Q: The target is an ATP-binding protein from Gemmobacter: MVFERSHFRADPVSVRAALQRFEQGSVLGPLGADHRDCVLLVLAEVLNNVAEHAYAGDAGPVAVALRLRGRSIEARVVDRGGVAPALGIGRACDPLALPEGGFGTGLIRTLASGICQESRMGCNILQFRMDVDNVA

The starting nanobody, numbered sequentially, is: EVQLQESGGGLVQAGGSLRLSCAASGSISGVLMLGWYRQAPGKQREVVAVILFGGTTKYVDSVKGRFTISRDNAKNTVYLQMNSLKPEDTAVYYCNVARDAGFREGEWGKGTLVTVSS

The two are predicted to dock like this:
Amino acid sequence: MVFERSHFRADPVSVRAALQRFEQGSVLGPLGADHRDCVLLVLAEVLNNVAEHAYAGDAGPVAVALRLRGRSIEARVVDRGGVAPALGIGRACDPLALPEGGFGTGLIRTLASGICQESRMGCNILQFRMDVDNVA
Amino acid sequence: EVQLQESGGGLVQAGGSLRLSCAASGSISGVLMLGWYRQAPGKQREVVAVILFGGTTKYVDSVKGRFTISRDNAKNTVYLQMNSLKPEDTAVYYCNVARDAGFREGEWGKGTLVTVSS
């Protein structure tokens, strides 16, 4: 089982730096290029949405965990922003509840599966899964 | 910075075909992802098709089997072949890119209008 975790500030510079680290990291680095780029594109869209929306214009903390499980990458993105999702009452595993931005929610839904968003214990949690090829 | 210009839109009858073109001001051979998007009146912009650096293509379910995205690196052009068009495909179509490790979208152009009559 291959696992990688990082935490950083949700601002554009820090998000770019984190994506570069994951690209060369233990989970994504060994993947075939298109699969790695798919994961990075979805992760970028999610993280850029956090940077733009979760903290009402202030940079706040965000944590990302990636895991290779079988033939799937599982990702979890956690922020503590005061701007909670509209469905903050409970678990929202409906992709339509995802924030809009950049390339948009449609890109996330096109490239990823198992998309769930929830608010728990003062945190906003987004999870998604992507099927990938064998490690290069 | 790559600048993109969409063309090829027009009025077409349902069941017809159109080929959209997206001309780039610079080389697209190193671009991580190129995509076609559309925006119908009163709706949000949605992804239609993407093509990745390694050639992998992905499509929204509503166009699978009918639309084909392709790229010609020698001509710095991205294409969307649209077959079996339906009235619900009526929208302004846009292309855009993700170039590097930042994975930020480029600037959106004016798009090209596709109108499908019933």

A: All structures and outcomes here are computed predictions, not measurements.

Q: Is Y59V predicted to bind more strongly or more weakly than the starting design?

A: More weakly. In CDR2, Y59 only grazes target T110, and the valine variant has no reliable placement. So faint a contact hardly explains the loss.

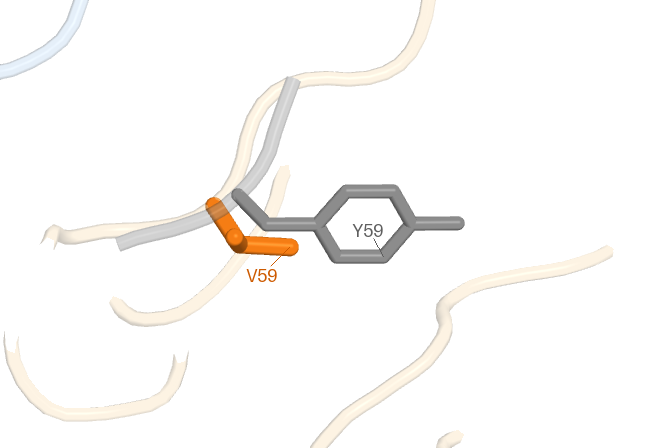
Y59V, with no target residue near enough to draw; close-ups show old side chains gray, new ones orange and target residues blue. Dashes in these pictures mark polar contacts in a single prediction; the description keeps to bonds found in a majority of the models.

Q: What would you expect F53Y to do to binding?

A: Probably weaken it. CDR2's F53 just brushes target D34. Adding a hydroxyl leaves the docking uncertain, for no evident reason.

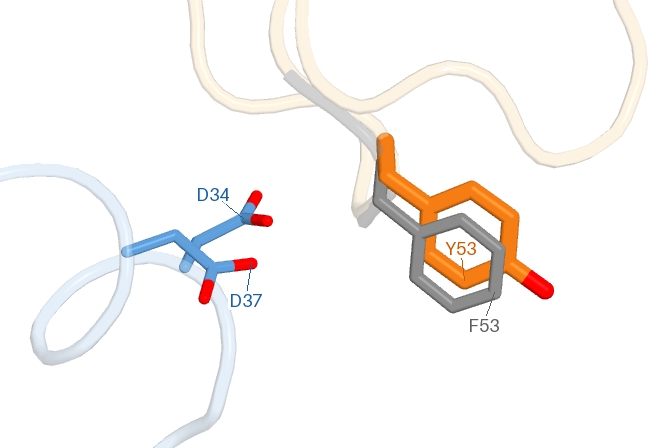
F53Y, with target D34 and D37.

Q: After G55D/G102N, does predicted binding go down?

A: No, it stays about level. CDR2's G55 had a backbone hydrogen bond to target D34, and CDR3's G102 lightly touched the target; neither replacement holds a contact. The binder repositions, losing the G54 and T56 backbone bonds to D34 too, but its R45, L52 and F53 find new packing that may compensate. The starting design remains the running best.

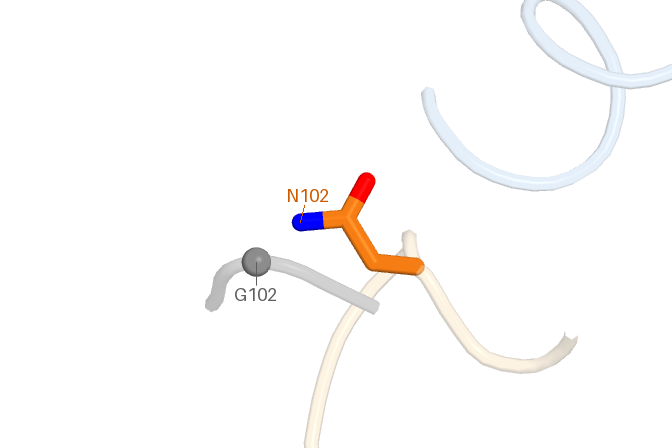
G102N, with the old binder overlaid on the new pose and no target residue near enough to draw.

Q: Is the forecast for T56S beneficial, detrimental or neutral?

A: Detrimental. CDR2's T56 rests against target D34 and hydrogen-bonds to it through both backbone and side chain. Serine keeps the hydroxyl, yet the pose becomes doubtful, suggesting that the lost methyl's bulk matters.

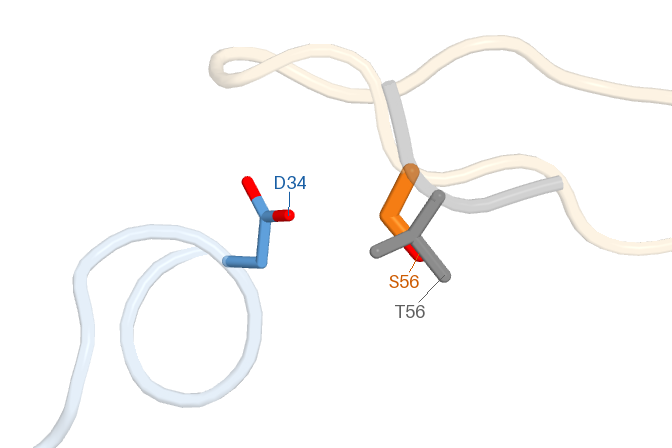
T56S, with target D34.

Q: Consider G55A/E105D. Does it raise, lower or preserve predicted binding?

A: Lowers it, leaving no dependable pose. G55 had its backbone bond to target D34, while CDR3's E105 had no lasting contact. Either substitution could be responsible.

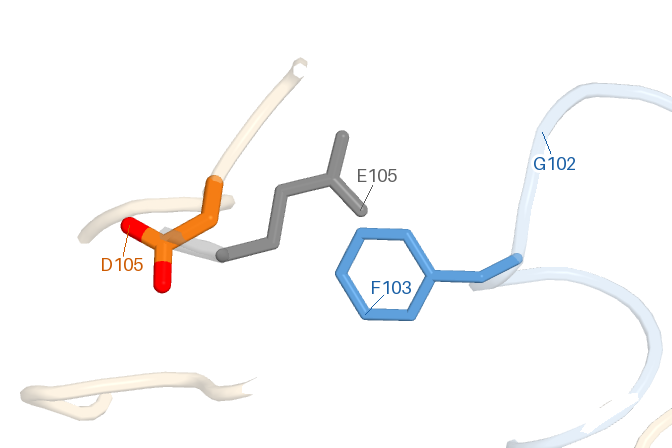
E105D, with target G102 and F103.

Q: Is L52F/G106S modelled as stronger or weaker than the running best?

A: Stronger, and it becomes the running best. CDR2's L52 lay against target D34 alone; as the binder resettles, phenylalanine covers D34, D37, C38 and L41. The broad ring plausibly fills this helical surface better. Binder position 106, in CDR3, has no stable contact either way, though its share is not isolated.

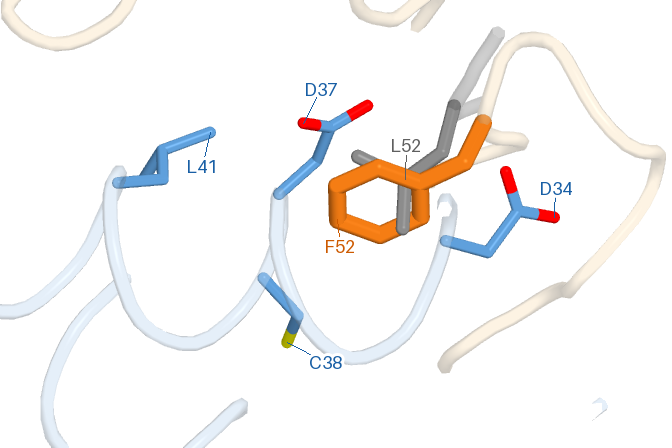
L52F, with target D34, D37, C38 and L41.

Q: What should T56A/G102D do to binding?

A: Probably weaken it greatly. No credible pose remains. Alanine removes T56's hydroxyl and much of its bulk beside target D34, while aspartate adds charge where binder G102 skimmed target A44 and N48. Both could hurt.

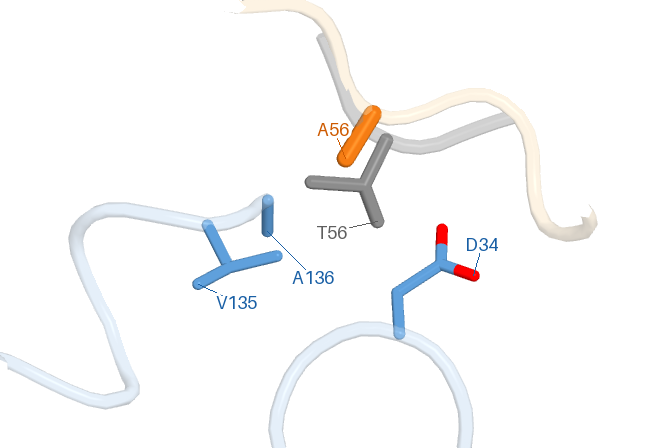
T56A, with target D34, V135 and A136.

Q: Does predicted binding fall with V50L/G54D?

A: Yes, sharply, and the docking becomes unreliable. In CDR2, V50 grazed target L111 and G54's backbone bonded to target D34. An aspartate there might repel D34, although the larger leucine could also contribute.

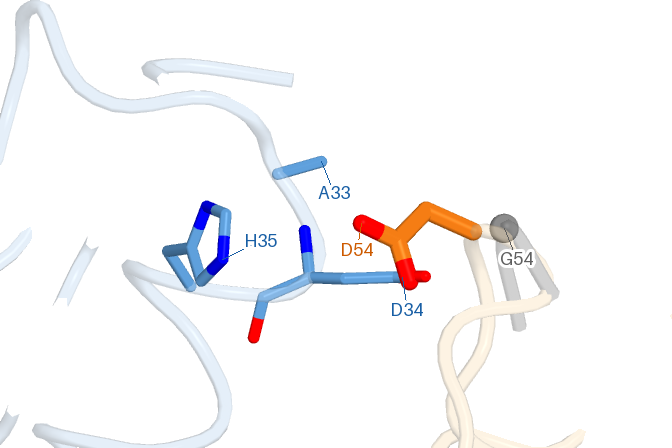
G54D, overlaid on the earlier pose, with target A33, D34 and H35.

Q: Which label fits the prediction for M33W/G102W: beneficial, detrimental or neutral?

A: Detrimental. CDR1's W33 meets target L41, as methionine did. CDR3's W102 reaches target R16, L19 and Q20 and adds a backbone bond to N48, but binder L32 loses target D37. The two bulky rings may disturb the fit despite the added contacts.

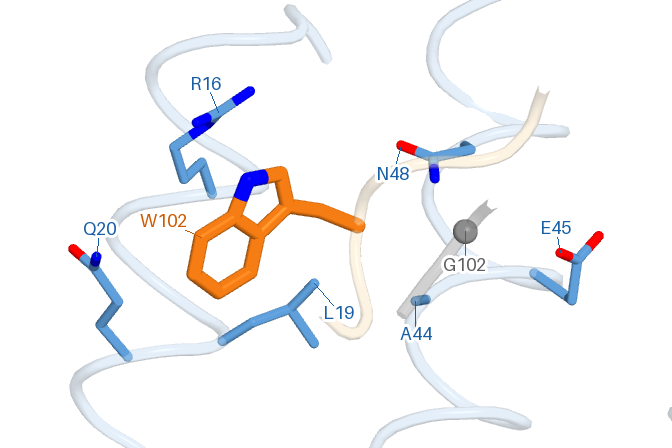
G102W, with target R16, L19, Q20, A44, E45 and N48.

Q: Take F52N/R104Q. Is binding expected to rise, fall or hold?

A: Fall steeply, with no trustworthy pose. Small, polar asparagine probably cannot replace F52's cover of the target helix. CDR3 also loses R104's positive charge, which lay in light contact with target N48 and E52.

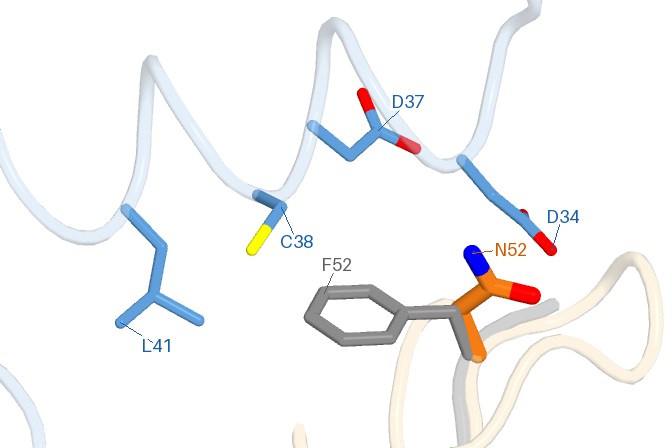
F52N, overlaid on the earlier pose, with target D34, D37, C38 and L41.

Q: Is G55H/R104N a stronger or weaker binder in the prediction?

A: Much weaker, and its placement is uncertain. Histidine adds bulk where G55 bonded to target D34, and asparagine removes the charge near target E52. Both trials replacing R104 fare badly, but neither isolates it.

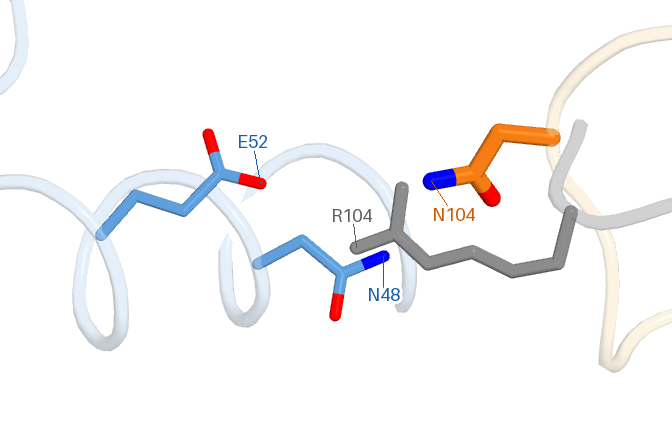
R104N, overlaid on the earlier pose, with target N48 and E52.

Q: What do you expect from E105P?

A: Probably stronger binding, so it is carried forward. Where CDR3's glutamate held no contact, proline sits against target F103. Framework Q44 also gains packing and a hydrogen bond with target G102, and binder F52 reaches target L111. Proline's nonpolar ring suits an aromatic neighbor and may also steady the loop.

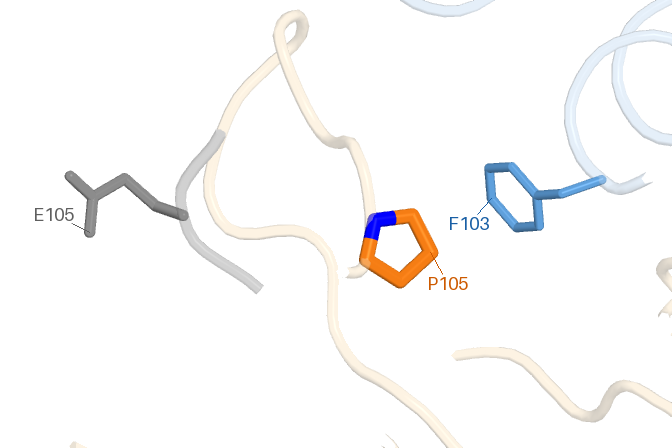
E105P, with target F103 and the old binder overlaid on the new pose.

Q: Does D100R bring predicted binding down?

A: No, it goes up, giving a new running best. CDR3's D100 only brushed target L41, whereas arginine forms salt bridges with target E23 and D37. A long, positive side chain suits these acids, apparently outweighing losses nearby and in the framework, including Q44's hydrogen bond. Binder R45 also gains target F103, and binder F103 gains target L40.

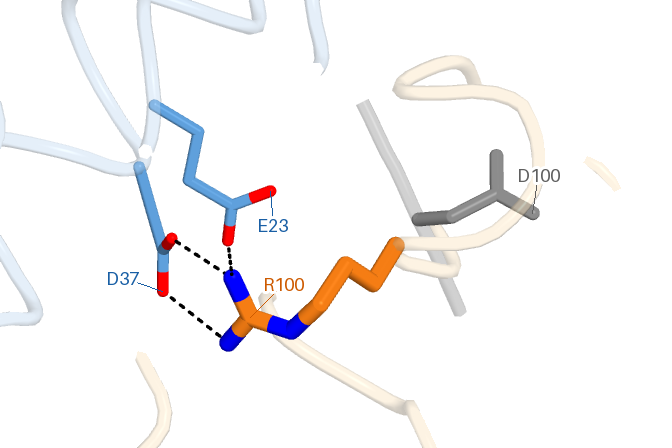
D100R, with target E23 and D37.

Q: Is F52N/F53R predicted to be beneficial, detrimental or neutral?

A: Strongly detrimental, with no convincing pose. F53 only grazed target D34, but F52 spanned D34, D37, C38, L41 and L111. Losing that ring is the likelier cause, as both F52N variants fare similarly.

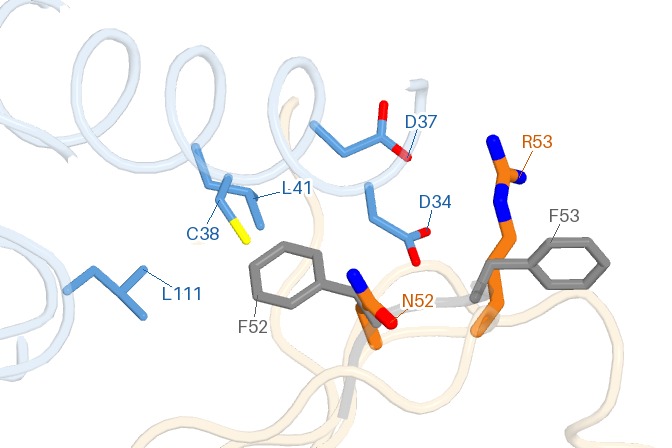
F52N/F53R, with target D34, D37, C38, L41 and L111.

Q: Consider L32V/T56L. Does modelled binding rise, drop or hold?

A: It rises, and both substitutions are kept. CDR1's V32 retains leucine's contact with target D37, which binder F103 now also meets. L56 gives up the side-chain hydrogen bond to target D34 but keeps the backbone bond and packing, and extends to target H35. Alongside the serine and alanine variants, this suggests bulk matters more than a hydroxyl, though V32 may share the credit.

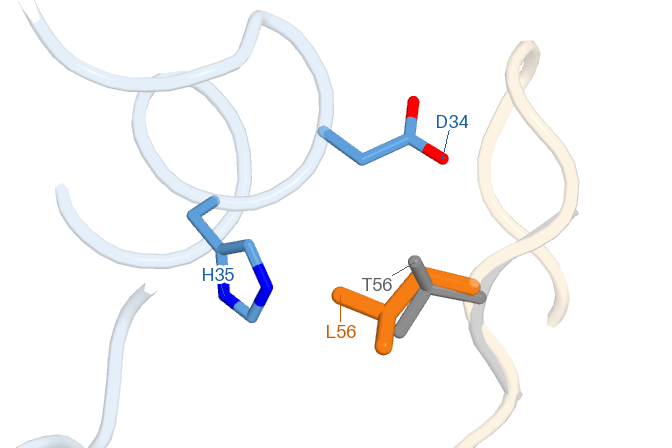
T56L, with target D34 and H35.

Q: Is F53R/K58F predicted to be stronger or weaker than the running best?

A: Neither; it is about equivalent and is not kept. R53 turns a faint touch on target D34 into a backbone hydrogen bond. CDR2's F58 keeps lysine's contact with target L111 and adds C38. Why these bring no gain is unclear, but tolerance of R53 here supports blaming F52N earlier.

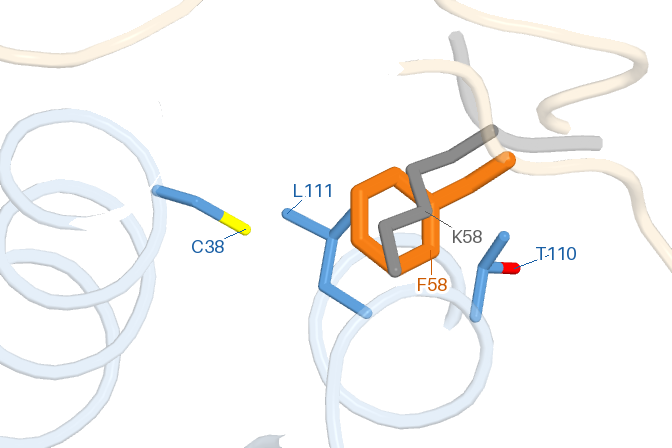
K58F, with target C38, T110 and L111.

Q: Which design is best overall?

A: The one carrying L32V/L52F/T56L/D100R/E105P/G106S, predicted to bind far better than the start, with a confidently modelled interface: EVQLQESGGGLVQAGGSLRLSCAASGSISGVVMLGWYRQAPGKQREVVAVIFFGGLTKYVDSVKGRFTISRDNAKNTVYLQMNSLKPEDTAVYYCNVARRAGFRPSEWGKGTLVTVSS

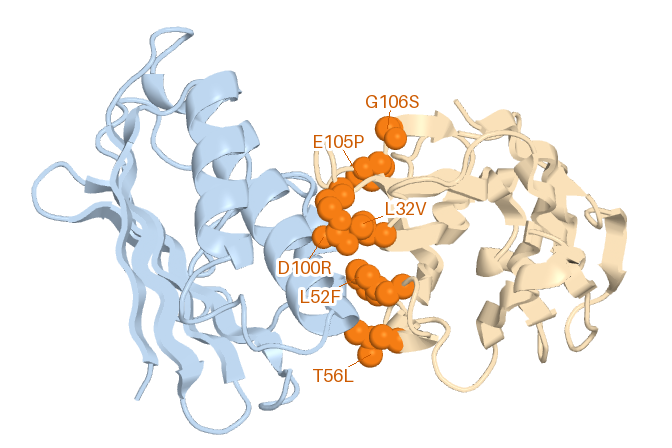
The final complex, with the target pale blue, the binder pale orange and side chains differing from the start as orange spheres.

Q: What does this target want from a binder?

A: The predictions favor a CDR2 whose backbone at 54 to 56 hydrogen-bonds to target D34, with an aromatic ring at 52 and a bulky aliphatic side chain at 56. In CDR3 they favor arginine at 100 for target E23 and D37, and proline at 105. Nonpolar V32, M33 and F103 on the binder cover the target helix from D37 to L41, while binder V47 and K58 meet the helix from G106 to L111.

They disfavor asparagine at 52, shrinking 56, and the substitutions F53Y and Y59V. With less certainty, since these substitutions came in pairs, they argue against aspartate at 54, replacing R104, and tryptophans at 33 and 102 together.